Side-chain requirements of a minibinder against an Allomuricauda pacifica thioredoxin

The target is a thiol-disulfide isomerase/thioredoxin from Allomuricauda pacifica, and the sequence considered here may be a single domain of the protein.

Target sequence: MFCLSTFTGVCQDYNQEITMENGKKFMVGKITEEGLNNEPYQTWFKNGYESYMVDEQITKMFKKSLKKHDVKLFLGTWCGDSKREVPRVLKILKKCEFPKSQLEIVALDRRKEHYKKSPTGEEKGWSIVKVPTIIFLKDGKEVNRIVESPIESLEEDMAQILLDKPYTPNYAHLSKTK

The starting design is a minibinder of 65 residues: MTEEERRRAAREELRRELEAFLATLPPSFDPWKVSQNPANPAAERIMALRRKIFKAGFTLKEILQ

Folding the sequences together gives this model.
């Protein structure tokens, strides 16, 4: 891959957007939370973010442990489950004062030939079978993940994972998610 | 009393408390979705009960089984 060979155009590291023939847009590759505050994503993102009530009594139980982890968040800006959960996850992380430097957000393609892939390959090796998928890592190793939707609630599921209690993610039989 | 018997008794008490509260609500009420719908008037009470269950070392699923 040669970023220098693309200087007849634009080399974009974050918030890459694809426009389909029908005019619909979606993001691919690494993104920032700020990228979701632009059209056409801001309506579902802002509405979900502002309306969600974070259970701070639960987040206080895991906040210290969370800060010792890296988080990978895989999503589809076209996916209803991602539109529901992603604003909530990001609000929880904000309430926990989670460092942005420890958070990686990756948007995956909706097109048949590239389905659930990123053009720069961040999903490779992580067995992303559904979106959203939230992976918690400690010292470079996966601790556990939340897949598609929480089993109890985002806060309760995160507490199970981050306090080292038993947790089996959705779709565990399809991948190595131990 | 053994630790296992103590844990079983605690689970049974939490189950009874949860079921008594749920009995005051419509049968279609979903205790997993209350924290995601804060406009529901039962939301704060069921969320407090879920926290009590969680802090006691159980999940809502374990109690309702």

The site lies mainly on two stretches of the target. One runs from a loop bearing Met53 and Asp55 into a helix bearing Gln57, Ile58 and Met61. The other runs from a loop bearing Glu152 into a helix bearing Glu156, Asp157, Ala159 and Gln160. Together they present a nonpolar patch bordered by acidic side chains. The starting binder meets this surface with Arg50, Arg51, Phe54 and Lys55 from its second helix, with the backbone of Leu60 and Lys61 in its third helix, and with the loop residues Trp32, Gln36 and Pro38.

Nothing here is measured experimentally: all structures and effects on binding are computational predictions. Each step makes one mutation in the binder and compares the variant with the running best, which at first is the starting design.

1. Gln36Arg, in a loop of the binder, ranks about level with the starting design. The glutamine rests against the target's Arg88. The arginine instead lies along Tyr52 and Met53, forms hydrogen bonds to Tyr52 and the backbone of Met53, and makes a salt bridge with Glu155. These interactions look favorable, so the contacts do not explain the absence of a gain; exposed polar pairs may simply repay little more than the cost of shedding their water. The mutation is not retained.

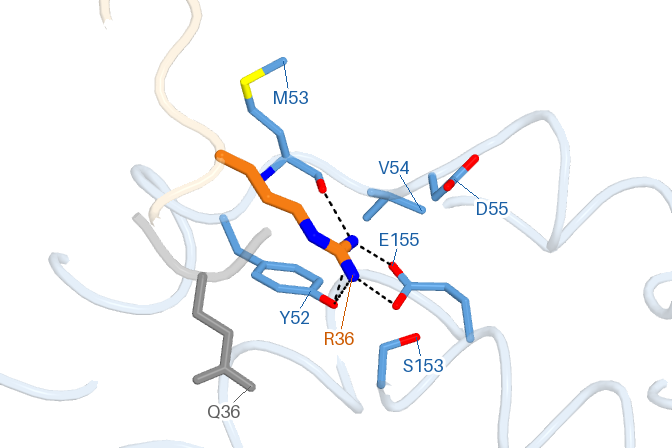
Gln36Arg near target Tyr52, Met53 and Glu155, with the old binder superposed on the new pose, the old side chain in gray, the new one in orange and target residues in blue. Here and below, any dashes link polar atoms that lie close in one sampled model; only those that persist from model to model count as bonds in the text.

2. Thr59Arg, in the loop between the second and third helices, also leaves the ranking essentially unchanged. Threonine only grazes the target's Glu152 and Gln160, whereas the longer arginine lies against both and forms a salt bridge with Asp157. A positive charge is chemically suited to this acidic edge, yet it brings no evident benefit in this design. The starting design remains the running best.

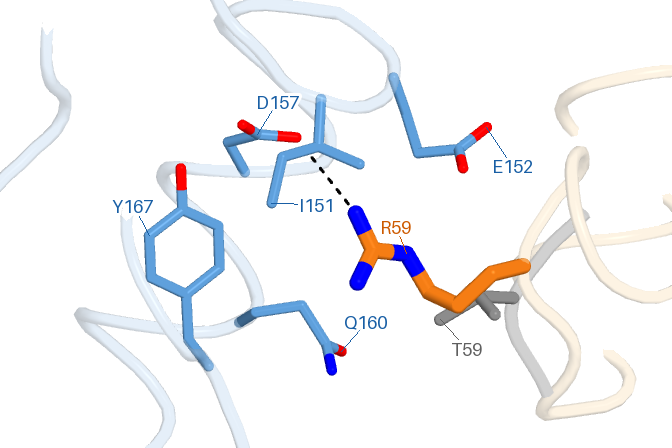
Thr59Arg with target Glu152, Asp157 and Gln160.

3. Phe54Leu, in the second helix, is expected to give a stronger binder. Phenylalanine sits against the target's Met61, Glu156, Ala159 and Gln160. Leucine keeps these neighbors and also reaches Ile58, while the binder's Thr59 settles against Gln160. A plausible inference is that a smaller, branched aliphatic side chain fits between the two target helices more snugly than a flat ring does. The Leu54 variant becomes the running best.

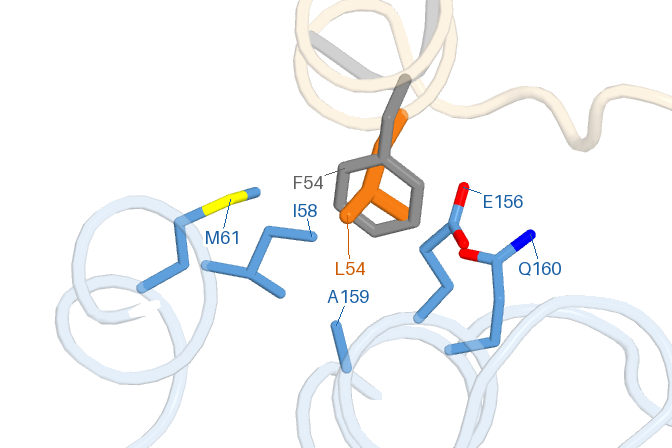
Phe54Leu among target Ile58, Met61, Glu156, Ala159 and Gln160.

4. With Arg51Lys, one turn earlier in the same helix, the design ranks far worse. The arginine forms a salt bridge with the target's Asp55 and lies across Gln57 and Ile58. The lysine variant cannot be placed on the target with confidence, so its contacts are unknown. Since the charge is conserved, the loss suggests that the reach and the broad, flat guanidinium group of arginine matter here. Arg51 stays.

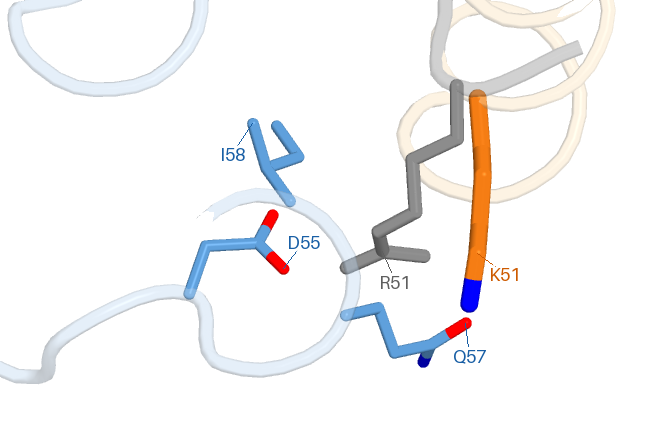
Arg51Lys beside target Asp55, Gln57 and Ile58, with the variant superposed on the earlier design's pose.

5. Lys55Met, also in the second helix, is expected to be a much weaker binder. The lysine leans on the target's Met61, a contact that methionine might seem well suited to keep, but no reliable pose emerges for the variant. That contact does not account for so large a loss. The positive charge may help near an acidic surface, or the polar end of lysine may suit a partly exposed position. The running best is unchanged.

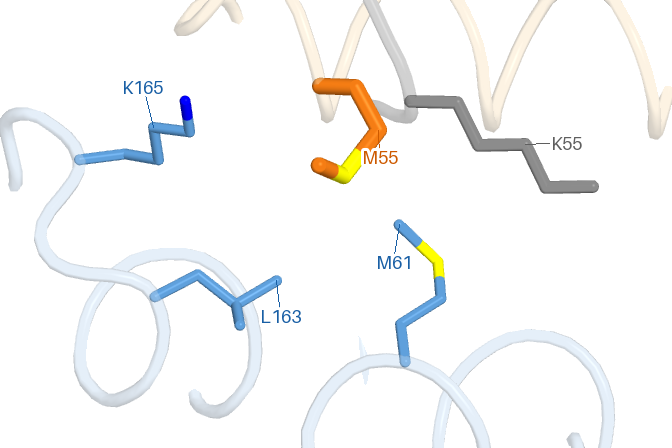
Lys55Met with target Met61, Leu163 and Lys165.

6. The charge reversal Arg50Glu ranks far worse than the running best. In the second helix, the binder's arginine makes a salt bridge with the target's Glu156; with glutamate in its place, the position of the binder becomes uncertain. The mutation removes an ion pair and would bring a carboxylate close to both Glu156 and Glu152, so repulsion probably compounds the loss. It is discarded.

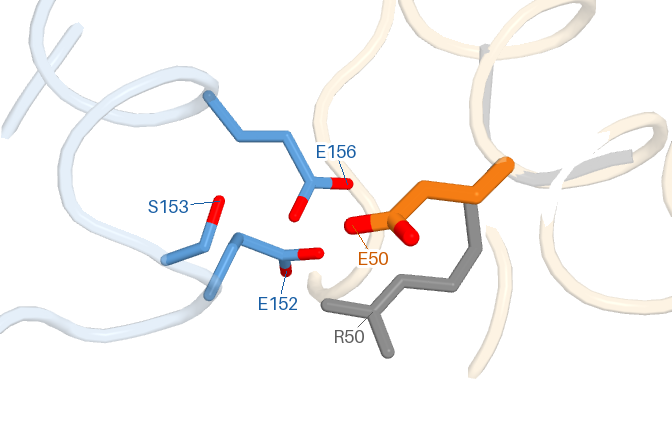
Arg50Glu near target Glu152, Ser153 and Glu156, with the variant superposed on the earlier design's pose.

7. Leu60Gln, in the third helix, likewise ranks far worse. The binder's Leu60 hydrogen-bonds to the target's Glu152 through its backbone, which glutamine could in principle do equally well, yet the variant has no dependable binding pose. The hydrogen bond alone therefore offers no explanation. The nonpolar side chain may hold this part of the binder in the shape that presents its backbone to the target. Leucine is kept.

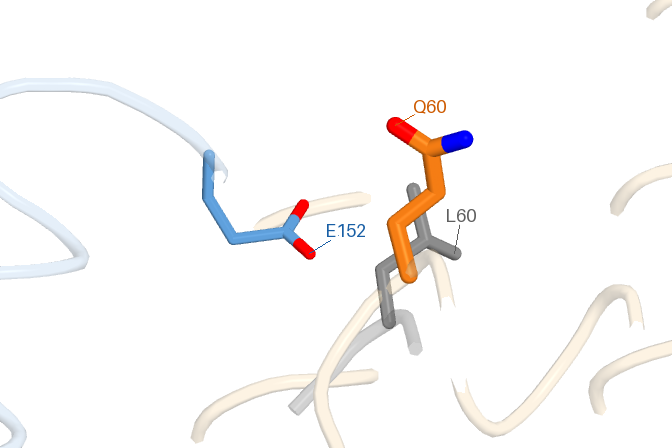
Leu60Gln beside target Glu152.

8. For Arg50Gln, the expectation is a much weaker binder. The arginine's salt bridge with the target's Glu156 is no longer possible, and again no binding arrangement is predicted with confidence. Glutamine is neutral and can donate hydrogen bonds, so repulsion cannot be the whole account of step 6. Together, the two variants suggest that the long, positively charged side chain makes a contribution of its own. The running best still differs from the start only by Phe54Leu.

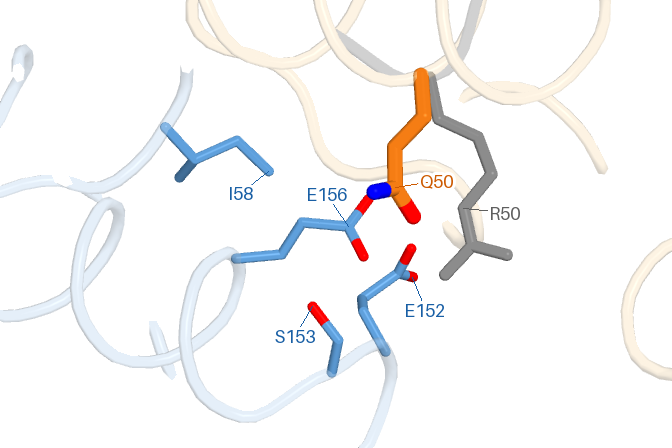
Arg50Gln near target Ile58, Glu152, Ser153 and Glu156, with the variant superposed on the earlier design's pose.

9. Gln36Arg, now made in the Leu54 design, ranks better. In this background the glutamine touches the target's Tyr52 and hydrogen-bonds to the backbone of Met53. The arginine lies against Met53 and Asp55 and hydrogen-bonds to the backbone of Val54, which puts its charge near an acidic residue. Elsewhere, the binder's Leu54 loses contact with Gln160, and Lys61 gives up its backbone hydrogen bond to Glu152. The contrast with step 1 suggests that Leu54 alters the seating of the binder enough for this arginine to be useful. Arg36 joins Leu54 in the running best.

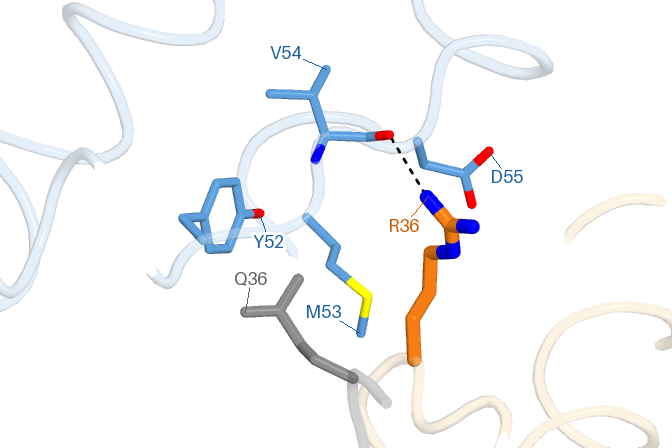
Gln36Arg with target Tyr52, Met53, Val54 and Asp55.

10. Thr59Arg, repeated in the design carrying Leu54 and Arg36, is expected to produce a stronger binder. Threonine touches the target's Gln160. Arginine preserves that contact and forms salt bridges with both Glu152 and Asp157, although the binder's Trp32 draws back from Glu152. In step 2 the arginine paired with Asp157 alone, so spanning the two carboxylates may be what makes the difference. Which of the earlier mutations permits this is not resolved. Arg59 is carried forward with them.

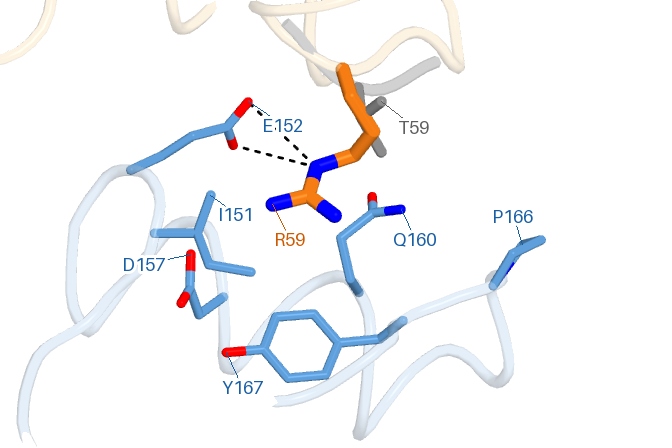
Thr59Arg with target Glu152, Asp157 and Gln160.

11. Arg51Phe ranks far worse than this new running best. The ring keeps the arginine's contacts with the target's Gln57 and Ile58 and extends to Met61, but the salt bridge with Asp55 is gone. The binder's Arg36 also leaves Asp55, turning toward Tyr52, the backbone of Met53 and Glu155, while Lys55 loses Met61 and Leu60 no longer rests against Glu152. Nonpolar contact at position 51 apparently cannot replace the pairing of arginine with Asp55, which may also keep the neighboring contacts in register. The mutation is rejected.

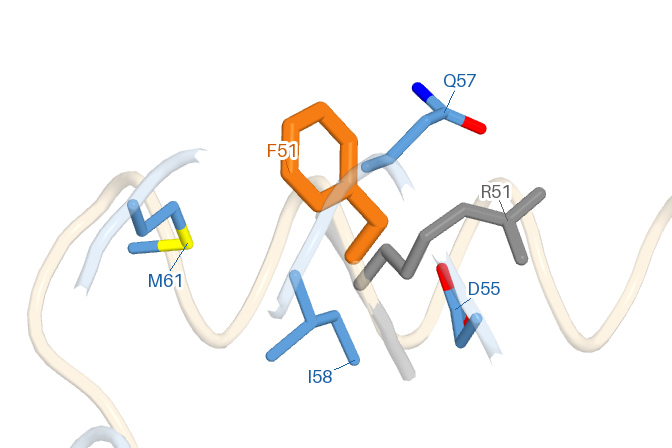
Arg51Phe with target Asp55, Gln57, Ile58 and Met61.

12. Lys55Glu is expected to be a weaker binder. Glutamate rests on the target's Met61 just as lysine does, so the contacts leave the decline unexplained. Both replacements at this position remove a positive charge, consistent with a longer-range attraction to the acidic site. Charge is unlikely to be the only factor, however, because neutral methionine fares worse in step 5, albeit in an earlier design. Lys55 is retained.

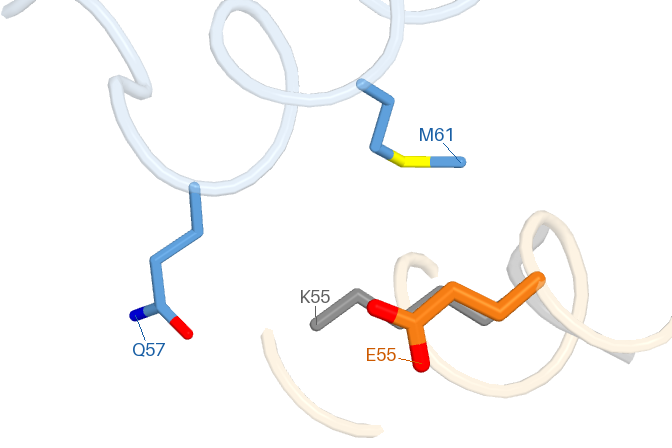
Lys55Glu near target Gln57 and Met61.

13. Arg51Lys, tested again with Arg36 and Arg59 present, ranks far worse. The arginine lies against the target's Asp55, Gln57 and Ile58 and forms its salt bridge with Asp55, whereas the lysine variant once more lacks a trustworthy pose. The added arginines elsewhere do not compensate. As lysine supplies charge and phenylalanine a flat surface, the position seems to require the combination that arginine offers. The running best stands.

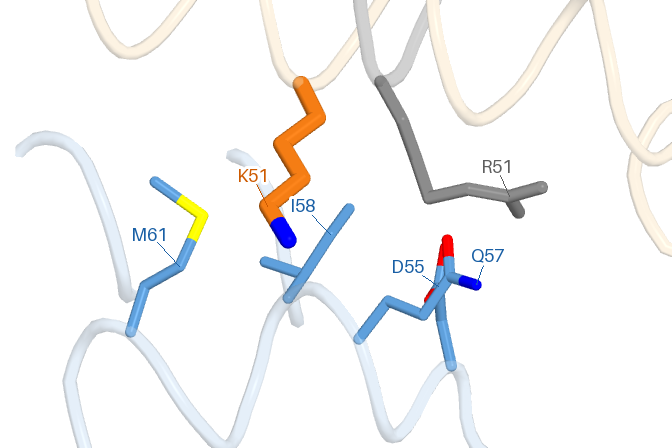
Arg51Lys with target Asp55, Gln57, Ile58 and Met61.

14. Trp32Gly, in the loop that also carries Arg36, yields a design that ranks worse. By this stage the tryptophan only brushes the target's Ile151 and Glu152, and glycine makes no persistent contact. So marginal an interaction is an incomplete explanation. Exchanging a large ring for the most flexible residue may also loosen the binder's loop and make it costlier to order on binding. Trp32 remains.

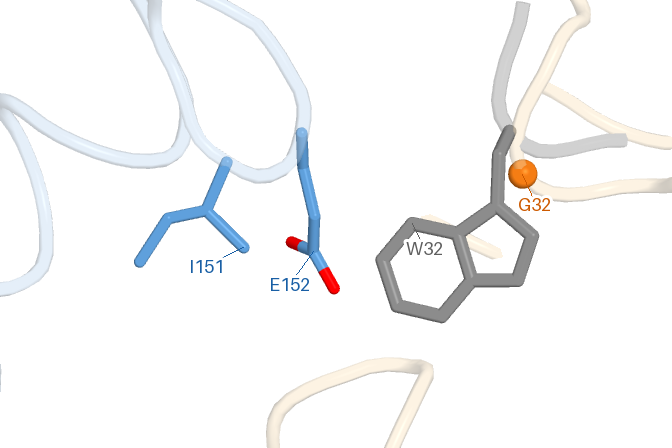
Trp32Gly near target Ile151 and Glu152.

15. With Leu54Tyr, a much weaker binder is expected. Leucine sits among the target's Ile58, Met61, Glu156 and Ala159. The tyrosine variant adopts a different pose, in which residue 54 contacts Tyr52, Glu85, Pro150 and Ser153, hydrogen-bonds to Glu85, and bonds through its backbone to Arg88. These contacts belong to a displaced binder and are not additions to the original interface. In keeping with step 3, the original patch probably accommodates a ring less well than leucine, and a ring bearing a hydroxyl less well still. Leu54 is kept.

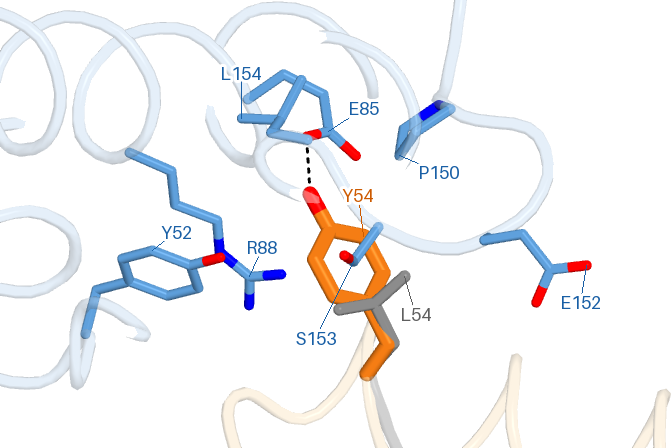
Leu54Tyr with target Tyr52, Glu85, Arg88, Pro150 and Ser153, the old binder being superposed on the new pose.

16. The loop mutation Arg36Asn ranks worse. Arginine lies against the target's Asp55, while the shorter, neutral asparagine makes only glancing contact with Met53, Val54 and Asp55. Together with the advantage of arginine over glutamine in step 9, this suggests that length and positive charge help at this position once Leu54 is present. The running best keeps Arg36.

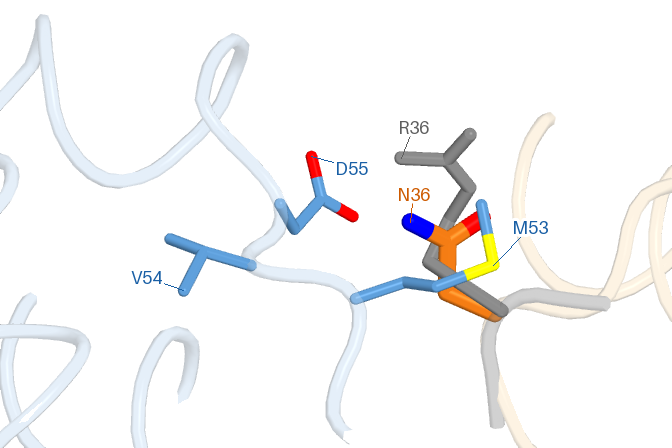
Arg36Asn with target Met53, Val54 and Asp55.

17. Pro38Ile is expected to make the design a weaker binder. Proline rests on the target's Met53, which isoleucine scarcely reaches despite its greater size. The binder's Trp32 regains contact with Glu152, and Arg36 moves from Asp55 to lie against and hydrogen-bond with Tyr52. These shifts suggest that proline's constrained backbone shapes the loop, positioning both itself and the nearby arginine. The mutation is not adopted.

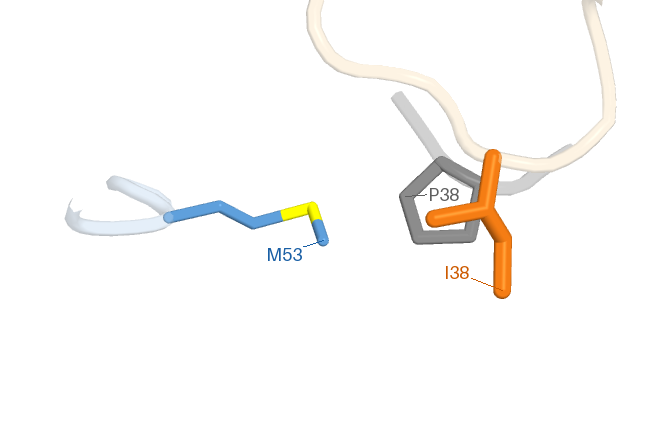
Pro38Ile beside target Met53.

The best design overall is the one reached in step 10, carrying Gln36Arg, Phe54Leu and Thr59Arg. It ranks far better than the starting design, and its interface is predicted with confidence.

Final sequence: MTEEERRRAAREELRRELEAFLATLPPSFDPWKVSRNPANPAAERIMALRRKILKAGFRLKEILQ

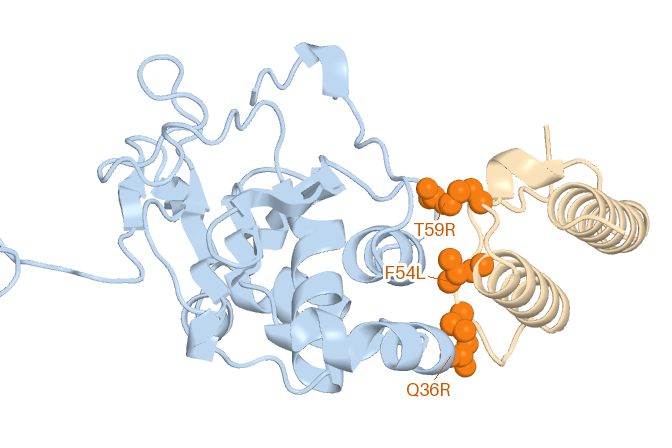
The whole final complex, with the target in pale blue, the binder in pale orange and the side chains that differ from the start as orange spheres.

For this target, the predictions favor a compact nonpolar contact surrounded by long, positively charged side chains. At the center, binder position 54 is best served by leucine, set against the target's Ile58, Met61, Glu156 and Ala159. Beside it, Arg50 pairs with the target's Glu156 and hydrogen-bonds to the backbone of Glu152, while Arg51 pairs with Asp55 and covers Gln57 and Ile58. Lysine is preferred at position 55, against the target's Met61, and leucine at position 60, where the binder's backbone bonds to Glu152. Arginines at position 36, beside the target's Asp55, and at position 59, between Glu152 and Asp157, add to predicted binding only after other mutations are in place. The binder's loop also benefits from Pro38, against the target's Met53, and from Trp32, possibly because both help maintain its shape.

The same predictions argue against aromatic rings at positions 51 and 54, lysine as a substitute for Arg51, removal or reversal of the charge at positions 50 and 55, and glutamine at position 60. In the loop, they disfavor glycine at 32, asparagine at 36 and isoleucine at 38. They also indicate that a new contact does not by itself mean a better design, and that a mutation with no effect in one background is worth testing again once the rest of the interface has changed.